# Side-chain substitutions in a minibinder against UPF0122 protein GXX14_00660

The target is UPF0122 protein GXX14_00660, from Eubacteriales.

Target sequence: MENVLKISLLLDFYSQFMTERQYSILDMHYNNDYSLGEIAEYLNISRQGVYDNIKKGKALLNTLEEKLGLAKKYLEQKQKLENILEILNSLNVEKMDAADREKVKHVENEVKSLIDNL

Starting minibinder sequence: SPNLNLTREQAITILTDLVEAYKALDGEDGMDREEQRAHLESVAELLLKQAPDVTEEELQEVIATYDQ

A model of the two together, with the target as the first chain:
Amino acid sequence: MENVLKISLLLDFYSQFMTERQYSILDMHYNNDYSLGEIAEYLNISRQGVYDNIKKGKALLNTLEEKLGLAKKYLEQKQKLENILEILNSLNVEKMDAADREKVKHVENEVKSLIDNL
Amino acid sequence: SPNLNLTREQAITILTDLVEAYKALDGEDGMDREEQRAHLESVAELLLKQAPDVTEEELQEVIATYDQ
């Protein structure tokens, strides 16, 4: 499960650096849950060919992430924003007047918007 | 994201690493030499769009090392 999420994220950042075949095979397997046998049948290639493409495509994605760190940067920024949300949610808003409660809610919505636009 | 905003150094490093990986594989990735070159040129074209400070000449010099 964790590896599937990671490859899907790497595809979001690095698909442009991949051949069409490399991308298609990884997308089918990691984003659409096709088995290696199903992919082999669909593309009319051997199961070993599918496996080799997956292995090499993952290696390419991991190499790009090692050099560029785009997914790591995204996750670090997202984690910081989520930590800010956690702090906001820990505030005792019942002890605030209505104007201050509205300000806290506004900031919370702004942080959620930043996460959505990462 | 279509705009990666790469530095010149990142662009050169990406293409250099890909060239070196292809030289090490010597066709064992299921791609022949012309397919590998076509991919290198496609990546170079992408890097020109995504790295405003890199030049075509610099990237072509990197690709030229593939033939060495």
């Amino acid at each position: 499960m964790e590896n599937v999420l990671k490859i899907s994220l790497l595809l979001d950042f690095y698909s442009q650096f991949m051949t069409e075949r490399q991308y298609s095979i990884l997308d089918m397997h990691y984003n659409n849950d096709y088995s290696l046998g199903e992919i082999a049948e669909y593309l009319n290639i051997s199961r070993q060919g599918v496996y080799d493409n997956i292995k090499k495509g993952k290696a390419l994605l991991n190499t790009l992430e090692e050099k560029l760190g785009l997914a790591k940067k995204y996750l670090e920024q997202k984690q910081k924003l989520e930590n800010i949300l956690e702090i906001l949610n820990s505030l005792n808003v019942e002890k605030m007047d209505a104007a201050d409660r509205e300000k806290v809610k506004h900031v919370e919505n702004e942080v959620k918007s930043l996460i959505d636009n990462l | 994201s279509p705009n990666l905003n790469l530095t010149r150094e990142q662009a050169i490093t990406i293409l250099t690493d890909l060239v070196e990986a292809y030289k090490a594989l010597d066709g064992e990735d299921g791609m022949d030499r012309e397919e590998q070159r076509a991919h290198l040129e496609s990546v170079a074209e992408l890097l020109l769009k995504q790295a405003p400070d890199v030049t075509e000449e610099e990237l072509q010099e990197v690709i030229a090392t593939y033939d060495q």

All structures and binding changes here are computed predictions, not measurements.

## 1. D to N at position 67

Replacing D with N at binder position 67 leaves predicted binding about the same. The position lies in helix 3, and neither side chain holds a contact with the target, which probably explains why removing the charge matters so little. The starting design remains the parent sequence, the best so far, against which a new variant is compared.

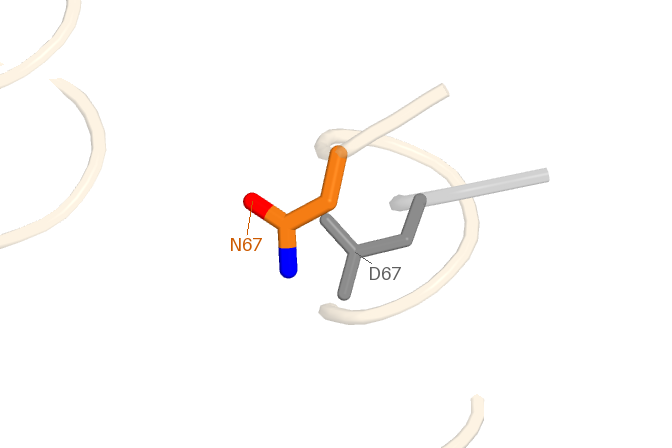
D to N at position 67, old side chain gray and new orange, with no target residue (blue in close-ups) near enough to draw. Only one of the repeated predictions is pictured each time, with dashes for its possible hydrogen bonds; the text goes by what most predictions agree on, which may be fewer bonds.

## 2. L to Q at position 46

With L to Q at position 46, the variant is about as likely to bind, by the model. Both side chains rest against target Q16 and F17 from helix 2. Elsewhere, binder L4 gains contact with target L70, and binder Q50 hydrogen-bonds to target Q16. The site seems to tolerate a neutral polar group, but the substitution is not kept.

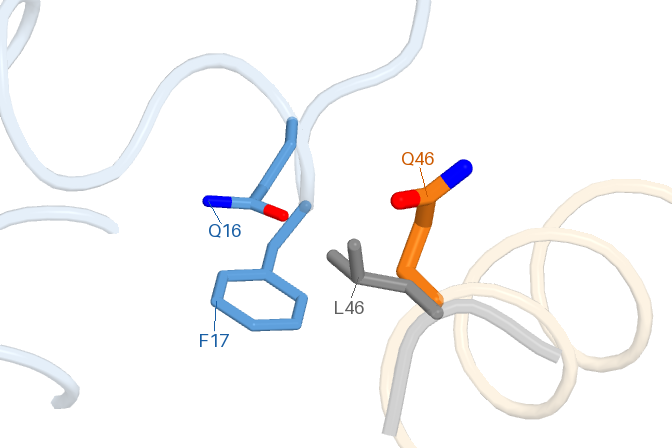
L to Q at position 46, beside target Q16 and F17.

## 3. I to A at position 14, L to F at position 47

Combining I to A at position 14 with L to F at position 47 gives a variant predicted to bind more weakly. In the parent sequence, I14 in helix 1 packs against target L64 and L68, while L47 in helix 2 meets target F17. The variant cannot be placed reliably on the target. Lost nonpolar surface or added bulk could be responsible, and both substitutions are dropped.

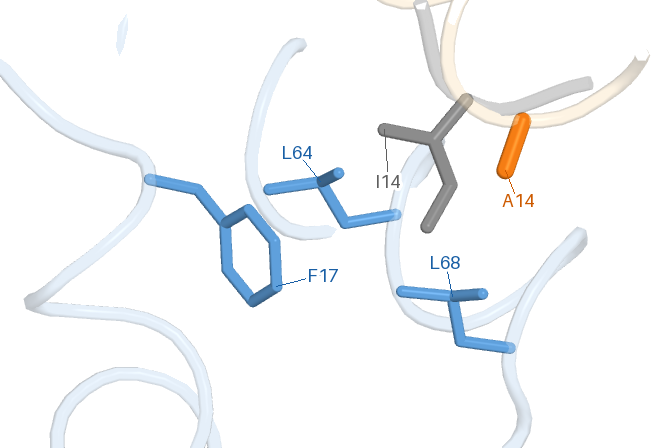
I to A at position 14, with target F17, L64 and L68.

## 4. L to N at position 4

L to N at position 4 makes the design less likely to bind, by the model. The original leucine reaches from a loop to the ring of target F17, whereas the variant has no dependable binding arrangement. A short polar amide is plausibly a poor partner for that ring, and leucine stays.

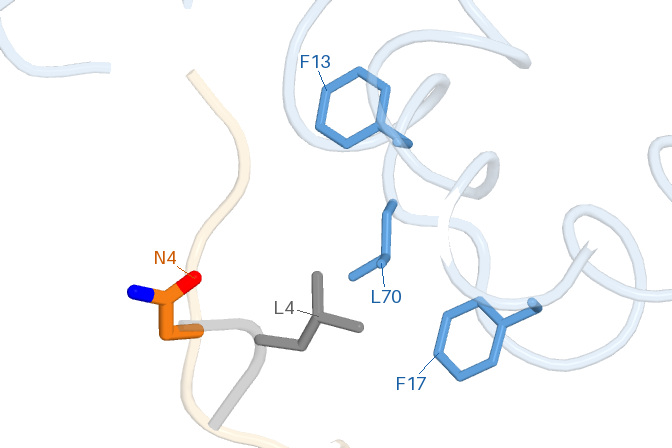
L to N at position 4, with target F13, F17 and L70.

## 5. I to F at position 14, Q to L at position 50

The variant carrying I to F at position 14 and Q to L at position 50 is predicted to bind more weakly. Beforehand, binder I14 sits against target L64 and L68, and binder Q50 in helix 2 only grazes target Q16. The new contacts are uncertain. An aromatic ring may fit poorly at position 14, but the two effects cannot be separated, and neither substitution is retained.

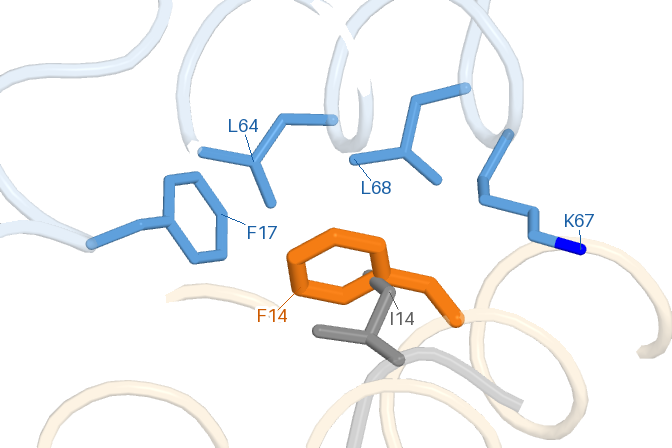
I to F at position 14, with target F17, L64, K67 and L68.

## 6. S to N at position 1

Predicted binding is essentially unchanged by S to N at position 1. The terminal serine brushes target Q16, and asparagine brushes target S15 and Q16. Such glancing contacts probably contribute little, and the parent sequence stands.

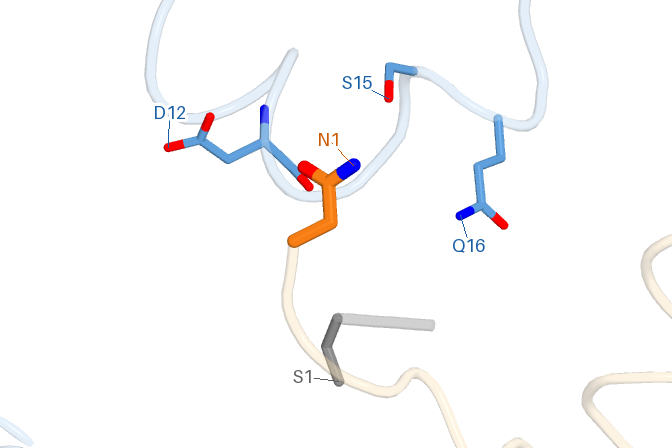
S to N at position 1, near target D12, S15 and Q16.

## 7. I to Q at position 14

With I to Q at position 14, the design is less likely to bind, by the model. Packing against target L64 and L68 gives way to a complex too uncertain to interpret. Because this substitution comes alone, it suggests that the target's leucine patch is ill suited to a flexible polar side chain. Isoleucine is retained.

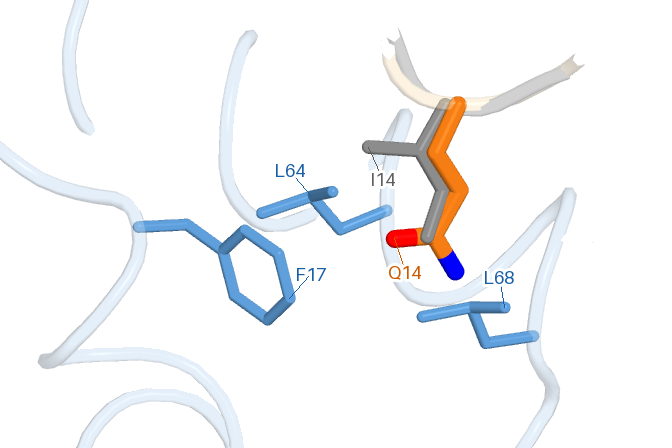
I to Q at position 14, overlaid on the earlier design's pose, with target F17, L64 and L68.

## 8. Q to E at position 10, T to I at position 13

Together, Q to E at position 10 and T to I at position 13 yield a variant predicted to bind more weakly. In helix 1 of the parent sequence, Q10 leans on target L68 and T13 skims target K67. No trustworthy placement emerges for the variant. A charge beside leucine could be costly, although either substitution may be at fault, and both are discarded.

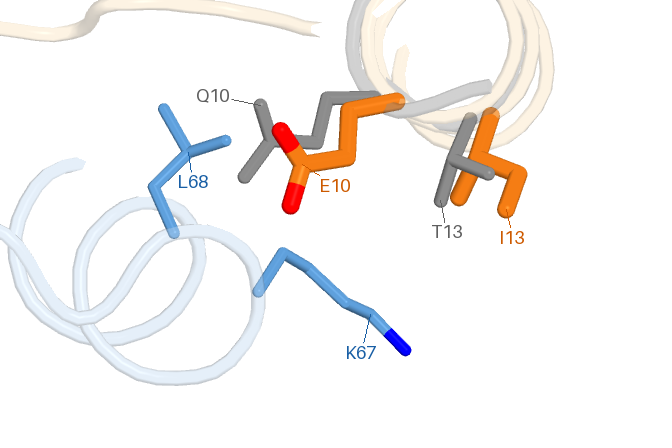
Q to E at position 10 and T to I at position 13, overlaid on the earlier design's pose, with target K67 and L68.

## 9. L to H at position 47

After L to H at position 47, the design is predicted to bind far more tightly. Leucine packs against target F17, whereas histidine lies against target Q16, and the binder shifts on the target.

Binder L18 now meets target F17, and binder Y22 hydrogen-bonds to that residue's backbone while touching target T19. Binder H39 gives up those same two interactions, and binder L46 leaves target F17. Histidine's polar ring may suit the neighboring glutamine, but so much moves that no single contact explains the gain. This variant becomes the parent sequence.

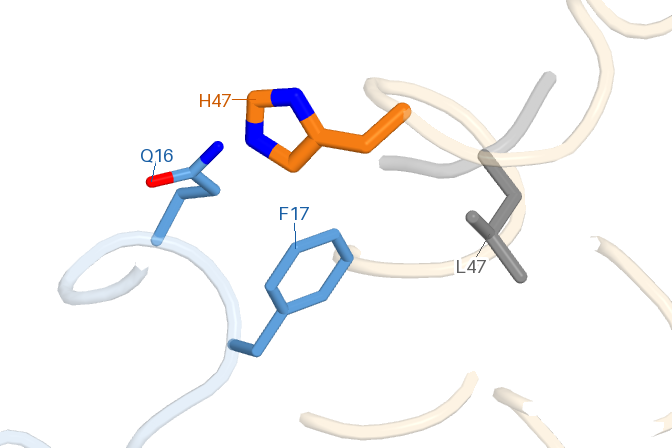
L to H at position 47, with target Q16 and F17.

## 10. P to R at position 2, D to L at position 17

P to R at position 2, paired with D to L at position 17, makes the design more likely to bind, by the model. In the opening loop, arginine keeps proline's contact with target F13, forms a hydrogen bond from its own backbone to target Q16, and forms another to the backbone of target L118. In helix 1, leucine trades aspartate's salt bridge with target K67 for packing against target T63, L64 and K67.

The binder shifts again. Its L4 meets target L70, its Q10 meets target L68, and its H39 regains the hydrogen bond to the backbone of target F17, while the recent contacts of binder L18 and Y22 disappear. Added hydrogen bonds, broader nonpolar contact or both could account for the gain. Both substitutions enter the parent sequence.

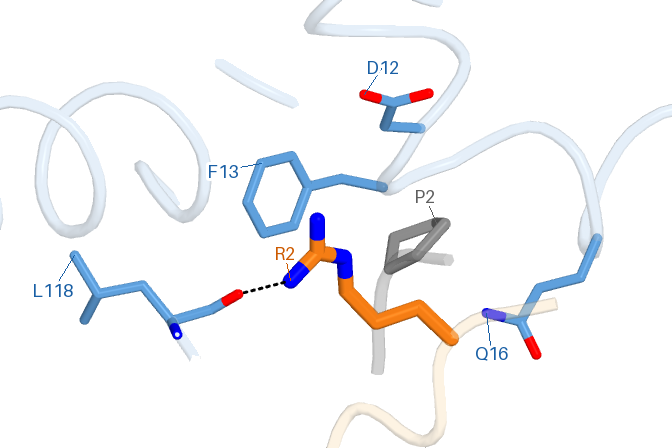
P to R at position 2, with the old binder overlaid on the new pose, beside target D12, F13, Q16 and L118.

## 11. Q to D at position 10, H to W at position 39

A variant with Q to D at position 10 and H to W at position 39 is predicted to bind more weakly. Aspartate still touches target L68. In helix 2, tryptophan covers target F17, M18 and T19 but lacks histidine's hydrogen bond to the F17 backbone.

Binder L18, A21 and Y22 gain contacts, yet binder R2 loses its bond to target Q16, and binder L46 leaves target Q16 and F17. These losses may outweigh the gains, though neither substitution can be blamed alone. Neither is kept.

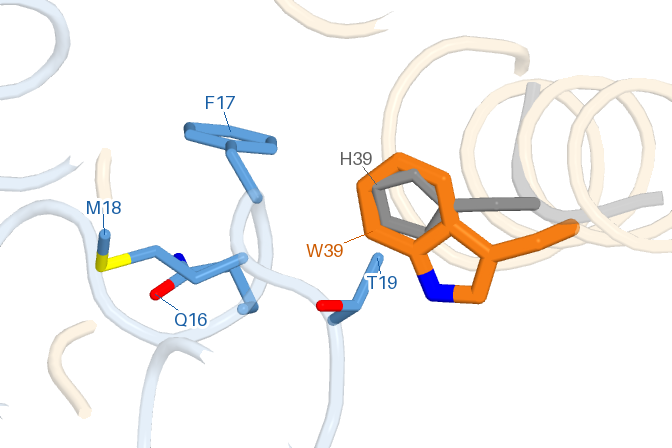
H to W at position 39, with target Q16, F17, M18 and T19.

## 12. L to G at position 25

Substituting L to G at position 25 produces a design predicted to bind more tightly. The loop leucine rests on target K56, which glycine scarcely reaches. Instead, the backbone of binder G27 hydrogen-bonds to that lysine, and binder E28 packs against and hydrogen-bonds to target T19. Glycine's small size and backbone freedom probably let the loop settle onto these polar partners. G25 joins the parent sequence.

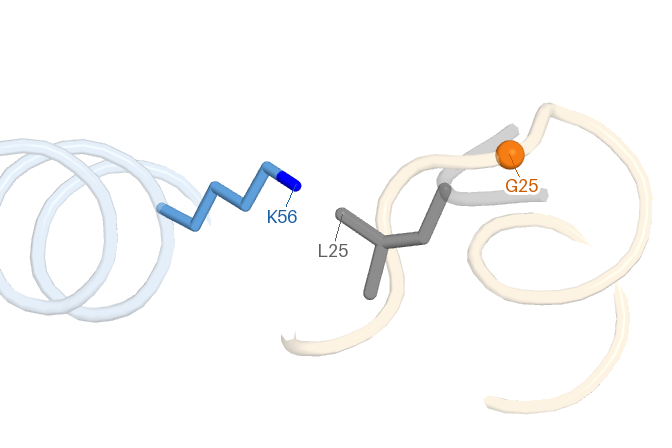
L to G at position 25, beside target K56.

## 13. I to L at position 14

I to L at position 14 leaves the design far less likely to bind, by the model. Both isomers contact target F17, L64 and L68, so the local contacts do not explain the drop. Farther away, binder G27 loses its bond to target K56, and binder E28 leaves target T19 to lie against that lysine. Moving the side-chain branch may alter the seating of helix 1 enough to disturb the loop. The parent sequence keeps isoleucine.

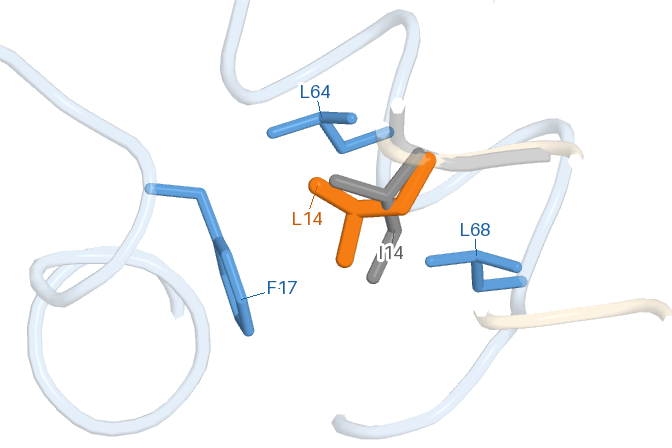
I to L at position 14, with target F17, L64 and L68.

## 14. D to E at position 29, Q to K at position 50

With D to E at position 29 and Q to K at position 50, predicted binding hardly moves. Binder D29, in a loop, forms a salt bridge with target K56 but also sits near the like charge of target D52; glutamate holds neither contact. Lysine at position 50 only grazes target Q16, to which glutamine hydrogen-bonds.

Meanwhile, binder R2 and E28 gain hydrogen bonds to the backbones of target D12 and Q22, respectively. Gains and losses may cancel, and the pair is not adopted.

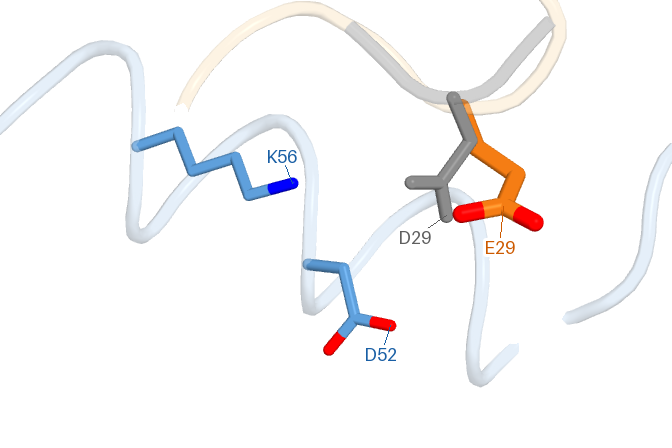
D to E at position 29, with target D52 and K56.

## 15. I to V at position 14

The variant with I to V at position 14 is predicted to bind about as tightly as the parent sequence. Valine preserves the contacts with target F17, L64 and L68, and the loop's hydrogen bonds survive. Like isoleucine, it branches at the beta carbon, which alanine, phenylalanine, glutamine and leucine do not. That shape appears to matter here. Isoleucine remains in place.

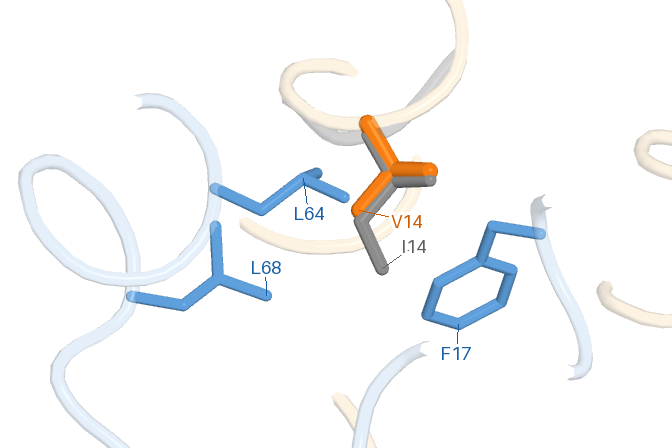
I to V at position 14, with target F17, L64 and L68.

## 16. L to Y at position 18

By the model, L to Y at position 18 makes binding less likely. Tyrosine, in helix 1, keeps leucine's contact with target L60, adds packing against target F17 and hydrogen-bonds to that residue's backbone. However, binder E28 loses a hydrogen bond to target N53. The larger ring may cost more to accommodate than its contacts repay, and it is not carried forward.

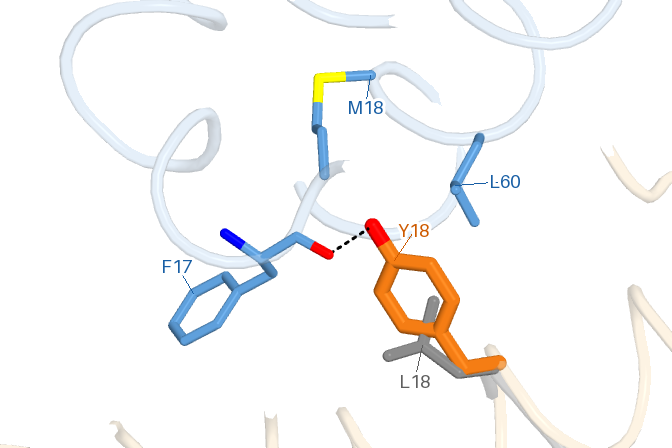
L to Y at position 18, with target F17, M18 and L60.

## 17. G to E at position 27, L to E at position 46

Pairing G to E at position 27 with L to E at position 46 gives a design predicted to bind more weakly. Loop position 27 loses its backbone hydrogen bond to target K56, and position 46 loses its packing against target Q16 and F17. Binder E28 also parts from target N53, and binder D29 from target D52 and K56. A less flexible loop or a charge beside the aromatic ring could be responsible. Both substitutions are dropped.

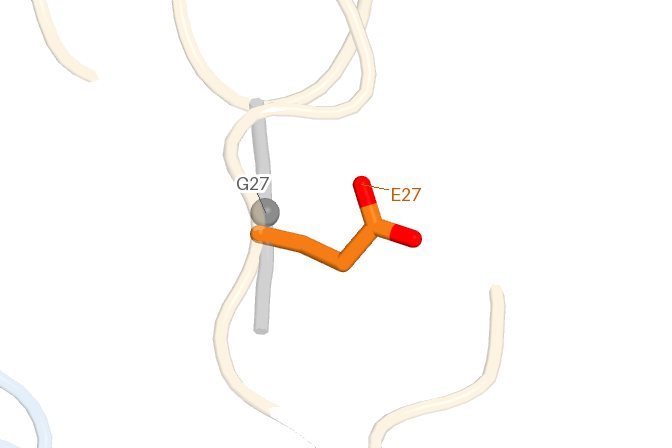
G to E at position 27, with no target residue near enough to draw.

## What this target wants from a binder

The best design overall is variant 12, predicted to bind far more tightly than the start, with a confidently modelled interface. It carries P to R at position 2, D to L at position 17, L to G at position 25 and L to H at position 47.

Final sequence: SRNLNLTREQAITILTLLVEAYKAGDGEDGMDREEQRAHLESVAELHLKQAPDVTEEELQEVIATYDQ

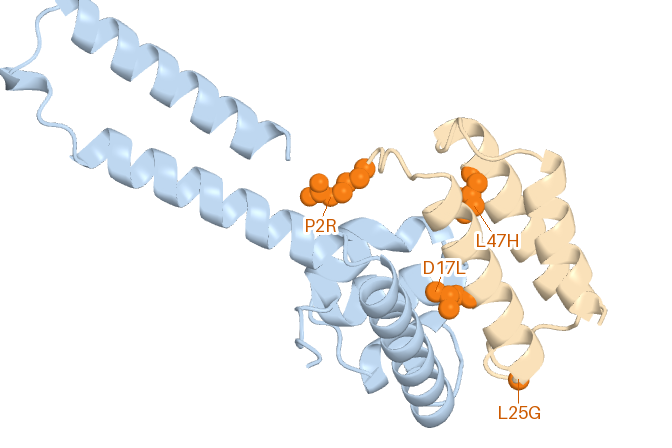
The whole final complex, target pale blue and binder pale orange, with side chains that differ from the start as orange spheres.

The predictions favor nonpolar cover for target F17 and the nearby leucines. Binder position 14 suits isoleucine or valine, supported by leucines at positions 4, 17 and 18. In helix 2, histidine is favored at position 47, where it touches target F17 in the final complex, while binder H39 hydrogen-bonds to that residue's backbone. Position 46 accepts leucine or, in the starting design, glutamine.

Around this core, the predictions favor polar contacts. Binder R2, tested only alongside L17, forms a salt bridge with target D12 and hydrogen bonds with target Q16 and L118. Glycine at position 25 appears to let binder G27 and E28 engage target K56, T19 and N53.

The predictions disfavor leucine or glutamine at binder position 14, asparagine at 4 and tyrosine at 18. Acidic residues at 10, 27 and 46, tryptophan at 39, alanine at 14 and phenylalanine at 14 or 47 are also suspect, although that evidence comes only from paired substitutions.